Biochemist: The target is KhpA, an RNA-binding protein from Bacillota.

Target sequence: MEKLLIAMVEDLVDDKSAIRVTVDEPKEDGTVVYHLHVAPDDMGRVIGKQGRIAKAIRTIMRAGAVRYNQKVMVEID

Starting nanobody: EVQLVESGGGQVETGGSLRLSCQASGSTSNIIFMAWFRQRPGKEREFVATIVLSSGLTTYGSSVKGRFTISRDNAKSTVYLQMNSLKPEDTAVYYCYAITSSGESWGQGTQVTVSS

Structural biologist: However plausible they look, the structures and binding effects here are all computed, not measured.

Biochemist: The first round mutates Glu104 to Asp in the nanobody's CDR3, numbering straight along the chain. Glu104 lies against the target's Arg52 and forms a salt bridge with it. Will Asp let the binder engage more strongly?

Structural biologist: No, about as strongly, by prediction. Asp keeps both interactions, so the shorter acid apparently reaches well enough. The starting design remains our reference, the best so far.

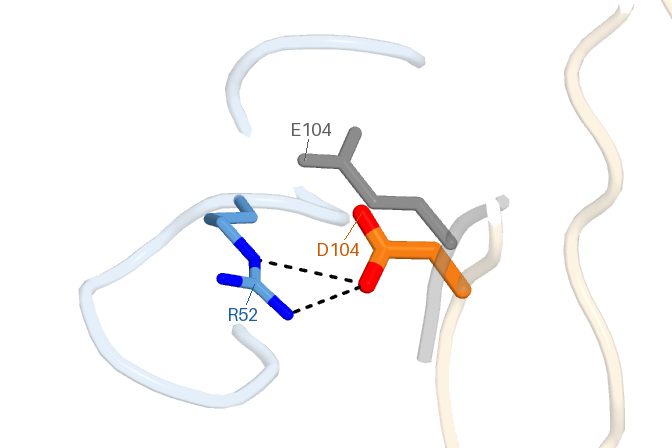
Glu104 to Asp beside target Arg52, with the old side chain gray, the new one orange and target residues blue. In every panel, a dashed line is a polar contact in that particular model; the text follows the consensus of the predictions, so the two can differ.

Biochemist: In CDR2, Ser54 hydrogen-bonds to the target's Asp11. How does Ser54 to Ile compare with the reference?

Structural biologist: It is predicted to bind more weakly, and its placement on the target is uncertain. Ile has no hydroxyl to offer Asp11, which may explain the loss.

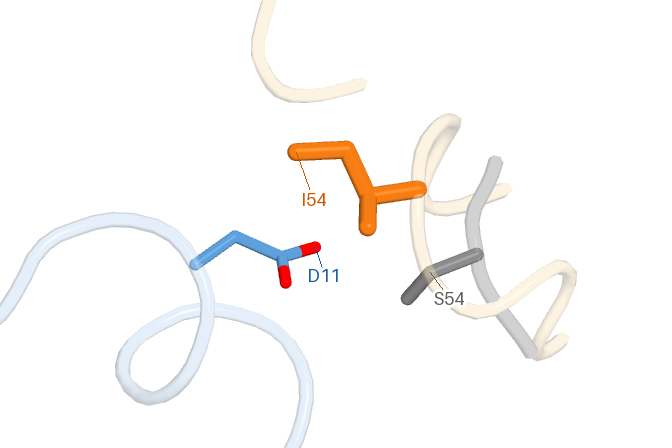
Ser54 to Ile, with target Asp11.

Biochemist: Leu57, also in CDR2, rests on the target's Lys3 and Leu4. How does Leu57 to Lys change affinity?

Structural biologist: It probably lowers it a great deal, and no reliable pose emerges. A positive charge would plausibly be unwelcome beside that lysine and leucine.

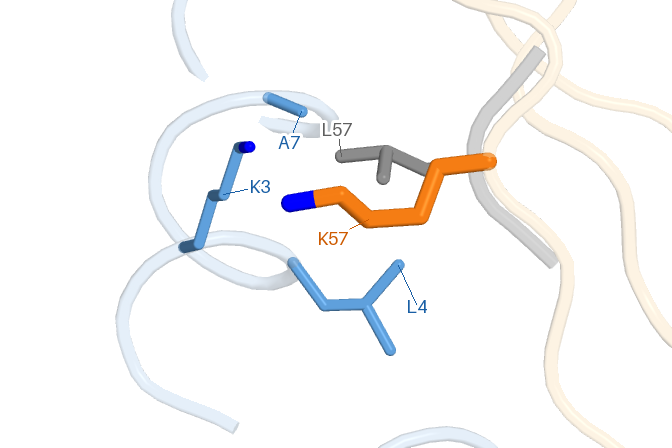
Leu57 to Lys, laid onto the earlier design's pose, with target Lys3, Leu4 and Ala7.

Biochemist: Now Ser101 to Arg together with Glu104 to Asp, both in CDR3. Ser101 only grazes the target's Leu12, and Glu104 pairs with its Arg52. True or false: this variant would outperform the reference.

Structural biologist: True, it is predicted to. Arg101 hydrogen-bonds to the backbone of target Asp11 and forms a salt bridge with Asp14, despite sitting near the like-charged Arg45. Asp104 keeps its bridge, and the binder's Lys65 now touches target Arg67. Since Asp104 alone made no clear difference, Arg101 likely supplies the gain. Both mutations enter the reference.

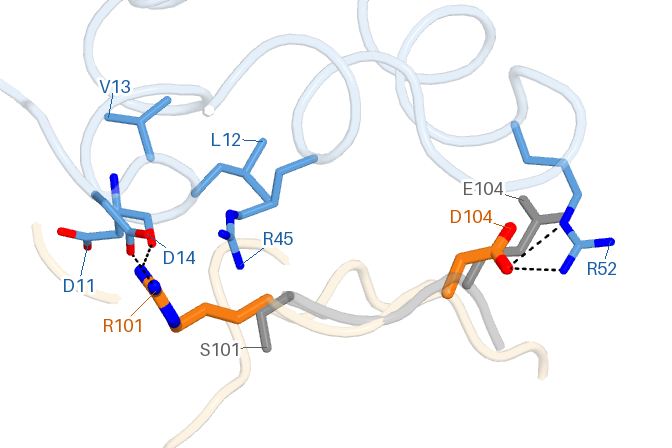
Ser101 to Arg and Glu104 to Asp, with target Asp11, Leu12, Val13, Asp14, Arg45 and Arg52.

Biochemist: Take Thr59 to Glu in CDR2, plus Asp104 to Trp. The binder's Thr59 touches target Leu4, while Asp104 bridges to Arg52. Would this variant lose grip?

Structural biologist: Yes, its predicted grip loosens. Glu59 gains a salt bridge to target Arg67 and a hydrogen bond to Tyr68. But Trp104 merely leans on Arg52, and the binder's Arg101 loses its bridge to Asp14. The lost bridges may outweigh the new one, though neither mutation can be blamed separately.

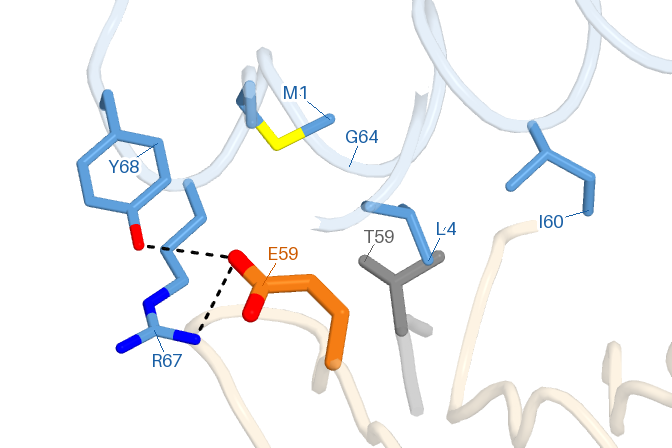
Thr59 to Glu, with target Met1, Leu4, Ile60, Gly64, Arg67 and Tyr68.

Biochemist: I need a binder at least as good as the reference. Does Asp104 to Tyr, on its own, clear that bar at the contact with target Arg52?

Structural biologist: No, it is expected to fall short. Tyr packs against Arg52 and hydrogen-bonds to it, but a neutral partner seems a poor substitute for an opposite charge.

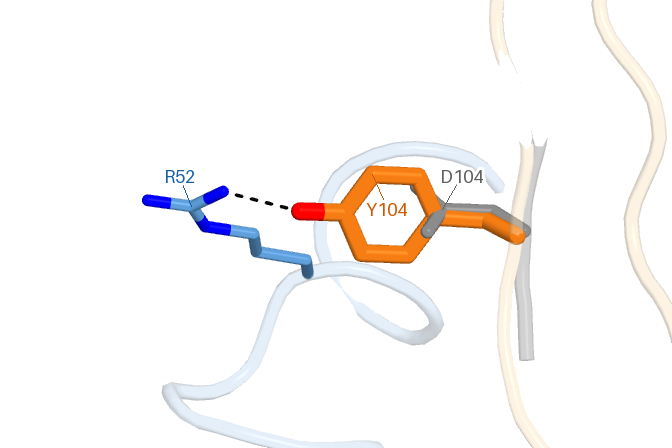
Asp104 to Tyr, with target Arg52.

Biochemist: Back to Leu57, on the target's Lys3 and Leu4. Will Leu57 to Arg strengthen the engagement?

Structural biologist: No, predicted binding is far weaker, with no trustworthy pose. This echoes Lys and suggests that the patch rejects long, positive side chains.

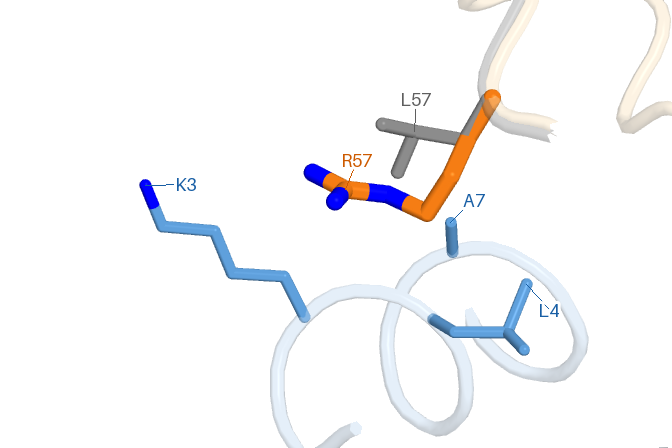
Leu57 to Arg, laid onto the earlier design's pose, with target Lys3, Leu4 and Ala7.

Biochemist: Describe how Asp104 to Phe binds, at the position that pairs with target Arg52.

Structural biologist: More weakly than the reference, in the model. Phe hardly reaches Arg52, and the bridge from binder Arg101 to target Asp14 goes too. Again, the missing negative charge is the likely cost.

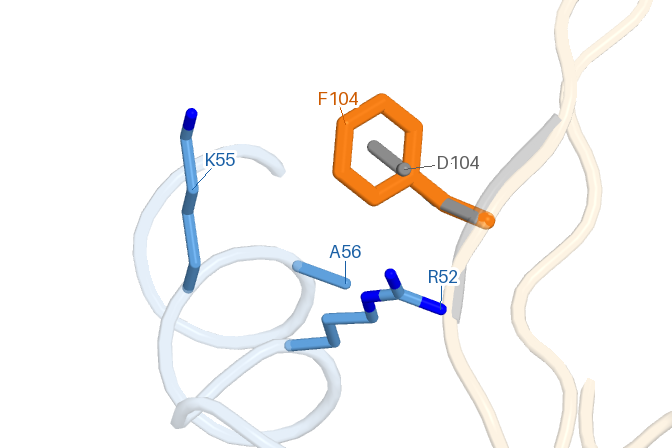
Asp104 to Phe, the old binder laid onto the new pose, with target Arg52, Lys55 and Ala56.

Biochemist: Ile99 in CDR3 sits against the target's Ile53. What does Ile99 to Val do to affinity?

Structural biologist: It probably raises it. Val keeps that contact, while the binder's Arg101 adds a hydrogen bond to the backbone of target Val13 and Asp104 now touches Ile53. One carbon fewer may let the loop settle closer. Val99 is carried forward.

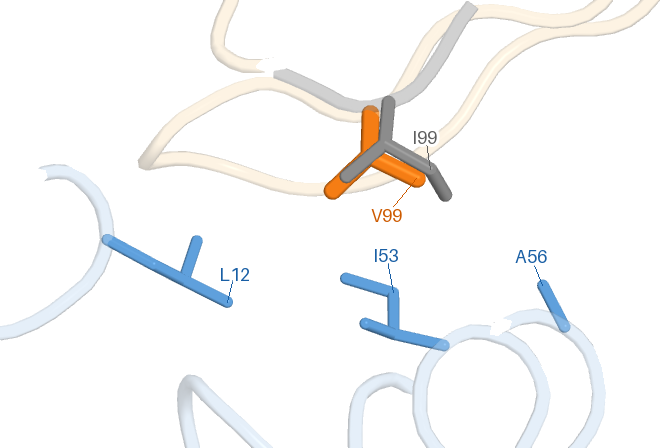
Ile99 to Val, with target Leu12, Ile53 and Ala56.

Biochemist: Nearby, the binder's Tyr97 covers target Ala56. True or false: Tyr97 to Phe would beat the reference.

Structural biologist: False, it is predicted to underperform. The ring still covers Ala56, though binder Asp104 slips off target Ile53. The contacts don't show why the hydroxyl matters.

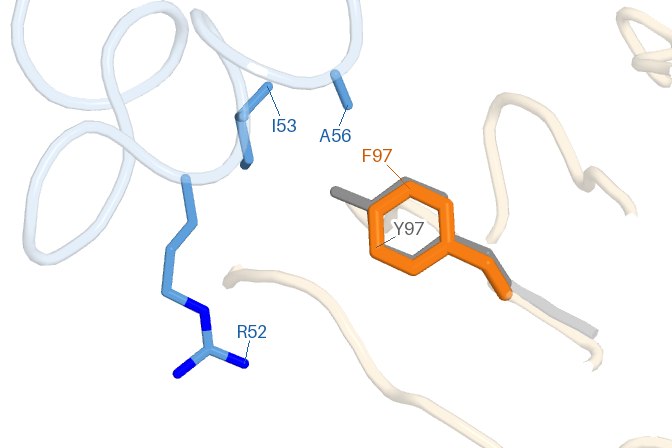
Tyr97 to Phe, with target Arg52, Ile53 and Ala56.

Biochemist: With Val99 to Phe, at the contact with target Ile53, would the binder lose grip?

Structural biologist: Yes, the predicted grip loosens drastically, and the binder finds no convincing placement. If Val suits this spot better than Ile, a phenyl ring is probably much too large.

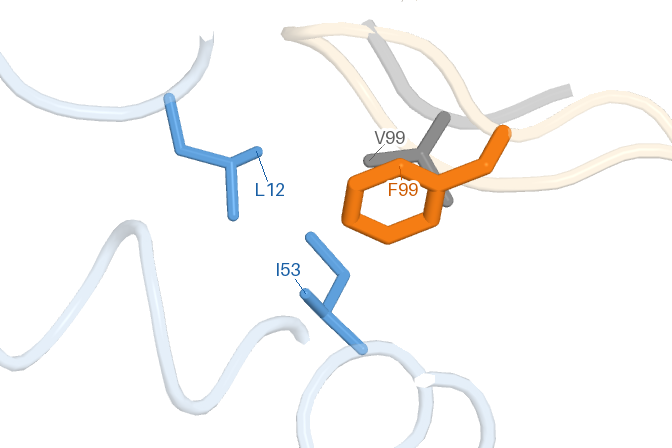
Val99 to Phe, with target Leu12 and Ile53.

Biochemist: In the present reference, Asp104 touches target Ile53 as well as bridging to Arg52. Does Asp104 to Tyr at least match it in this setting?

Structural biologist: No, the prediction falls short here too. Tyr retains only the packing on Arg52, and binder Arg101 loses its links to target Val13 and Asp14. An aromatic residue here may both cost the charge pair and disturb the loop.

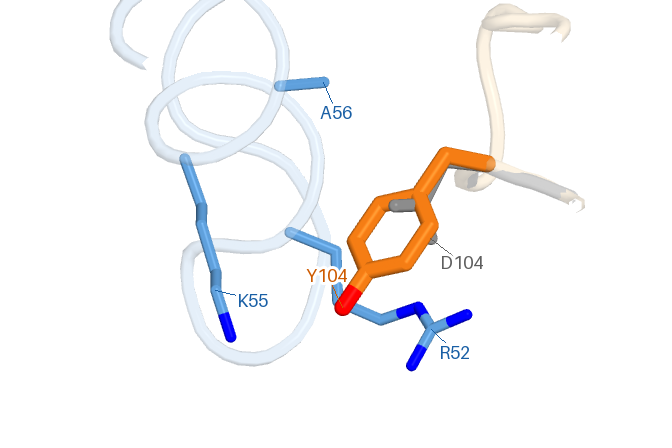
Asp104 to Tyr, the old binder laid onto the new pose, with target Arg52, Lys55 and Ala56.

Biochemist: The binder's Arg101 hydrogen-bonds to the backbone of target Asp11 and Val13 and bridges to Asp14. Its own backbone bonds to Arg45, whose charge is close by. Will Arg101 to Trp engage more strongly?

Structural biologist: No, less strongly, as modelled. Trp lies against target Leu12, Asp14 and Arg45 but makes none of those polar bonds. They seem worth more than added packing and relief from the like charge.

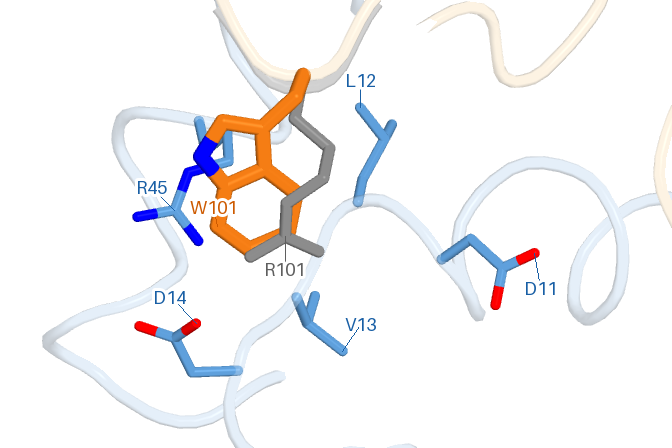
Arg101 to Trp, with target Asp11, Leu12, Val13, Asp14 and Arg45.

Biochemist: Thr50 in CDR2 contacts the target's Ile60. How does Thr50 to Gln compare?

Structural biologist: It is predicted to bind more tightly. Gln stays on Ile60 while its neighbours shift. The binder's Thr59 leaves target Leu4 for Ile60 and Ala63, and framework Phe47 gains the target's own Thr59. Closer packing along this helix may be the benefit, even though binder Ser54 loses its bond to Asp11. Gln50 joins the reference.

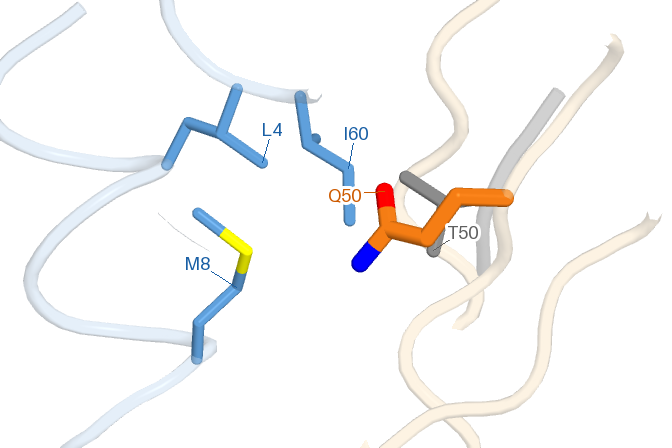
Thr50 to Gln, with target Leu4, Met8 and Ile60.

Biochemist: Val99 now touches both Leu12 and Ile53 of the target. How does going back, Val99 to Ile, affect affinity?

Structural biologist: It probably lowers it. Ile keeps Ile53 but loses Leu12, and the return of binder Ser54's hydrogen bond doesn't compensate. The smaller residue again seems the better fit.

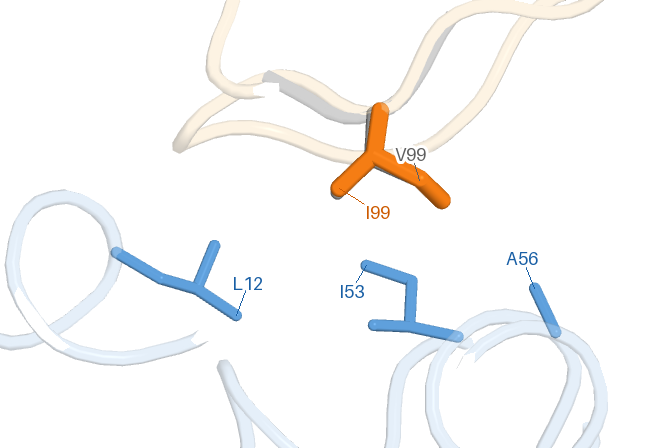
Val99 to Ile, with target Leu12, Ile53 and Ala56.

Biochemist: The binder's Leu57 currently rests on target Lys3. True or false: Leu57 to Val would outperform the reference.

Structural biologist: False, the two are predicted to tie. Val touches target Ala7 instead, binder Val52 picks up Met8, and Ser54 regains Asp11. Either nonpolar residue apparently serves, so Leu stays.

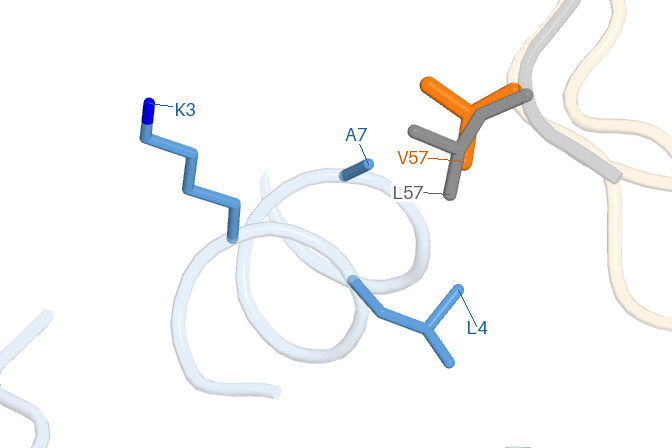
Leu57 to Val, with target Lys3, Leu4 and Ala7.

Biochemist: The binder's Thr59 lies on target Ile60 and Ala63. Would Thr59 to Asn cost any grip?

Structural biologist: Yes, it is expected to loosen. Asn trades those contacts for target Leu4 and a hydrogen bond to Arg67. Binder Phe47 also loses target Thr59, and Val99 loses Leu12. The packing that came with Gln50 seems more valuable than the new bond.

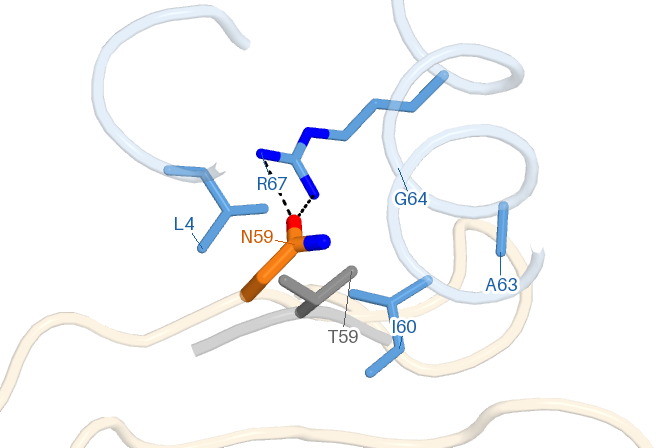
Thr59 to Asn, with target Leu4, Ile60, Ala63, Gly64 and Arg67.

Biochemist: In CDR1, Ile32 packs against the target's Asp11 and Leu12. Is Ile32 to Phe at least as good as the reference?

Structural biologist: No, it is predicted to fall far short. Phe touches the same residues, but binder Arg101 loses its hydrogen bonds to the backbone of Asp11 and Val13. The ring may crowd the site that the arginine needs.

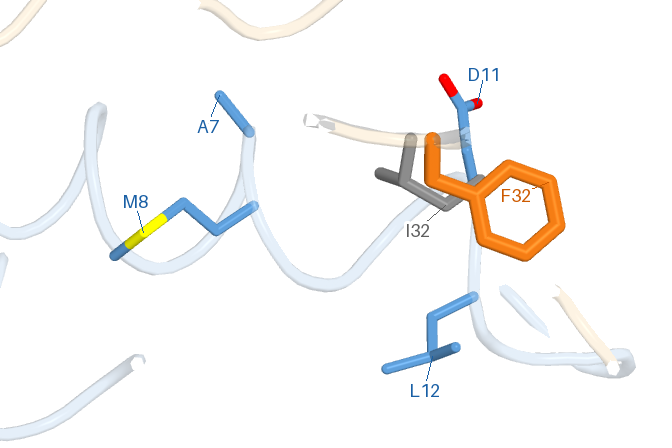
Ile32 to Phe, with target Ala7, Met8, Asp11 and Leu12.

Biochemist: And will Ile32 to Val, at that same contact with target Asp11 and Leu12, give stronger engagement?

Structural biologist: Yes, the prediction is stronger. Val keeps both contacts, and binder Ser54 recovers its bond to Asp11. That bond also returned with Phe, so reduced bulk is the likelier explanation. Val32 is kept.

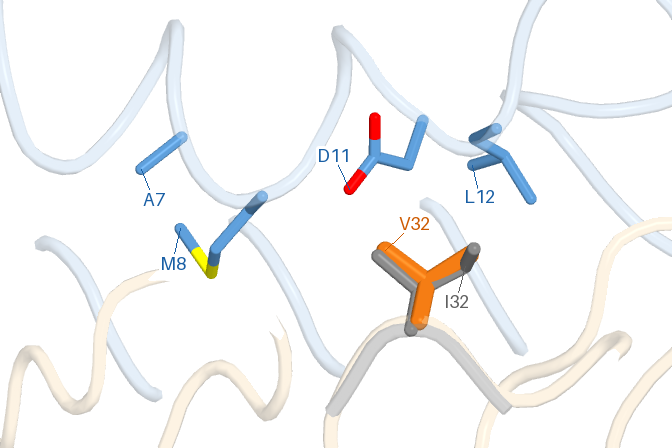
Ile32 to Val, with target Ala7, Met8, Asp11 and Leu12.

Biochemist: Which design comes out best overall?

Structural biologist: That one, carrying Val32, Gln50, Val99, Arg101 and Asp104. Its interface is modelled with confidence, and it is predicted to bind far better than the start.

Final nanobody: EVQLVESGGGQVETGGSLRLSCQASGSTSNIVFMAWFRQRPGKEREFVAQIVLSSGLTTYGSSVKGRFTISRDNAKSTVYLQMNSLKPEDTAVYYCYAVTRSGDSWGQGTQVTVSS

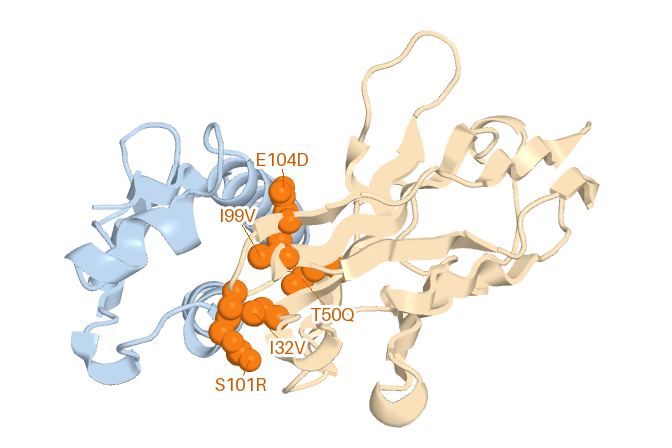
The whole final complex, with the target pale blue, the binder pale orange and the side chains that differ from the start as orange spheres.

Biochemist: So what does this target want from a binder?

Structural biologist: The predictions favor close nonpolar packing on its helices, flanked by a few polar anchors. The binder's Phe33 covers target Met8, Ile57 and Ile60, and Phe47 covers target Thr59, Ile60 and Ala63, though neither was varied. Gln at binder position 50 and Thr at 59 complete the packing around Ile60, and Tyr at 97 is preferred to Phe over Ala56.

At binder positions 32 and 99, which both meet target Leu12, the predictions favor something small and nonpolar: Val does better than Ile, and Phe does far worse. Position 57 accepts Leu or Val, but Lys and Arg beside target Lys3 are best avoided.

For the anchors, they favor an acid at 104 facing target Arg52, Ser at 54 facing Asp11, and Arg at 101. That arginine's bond to the Asp11 backbone persists in the final model, while its bridge to Asp14 comes and goes. Avoid exchanging these anchors for bulkier, greasier side chains, since every variant that does so is predicted to bind more weakly.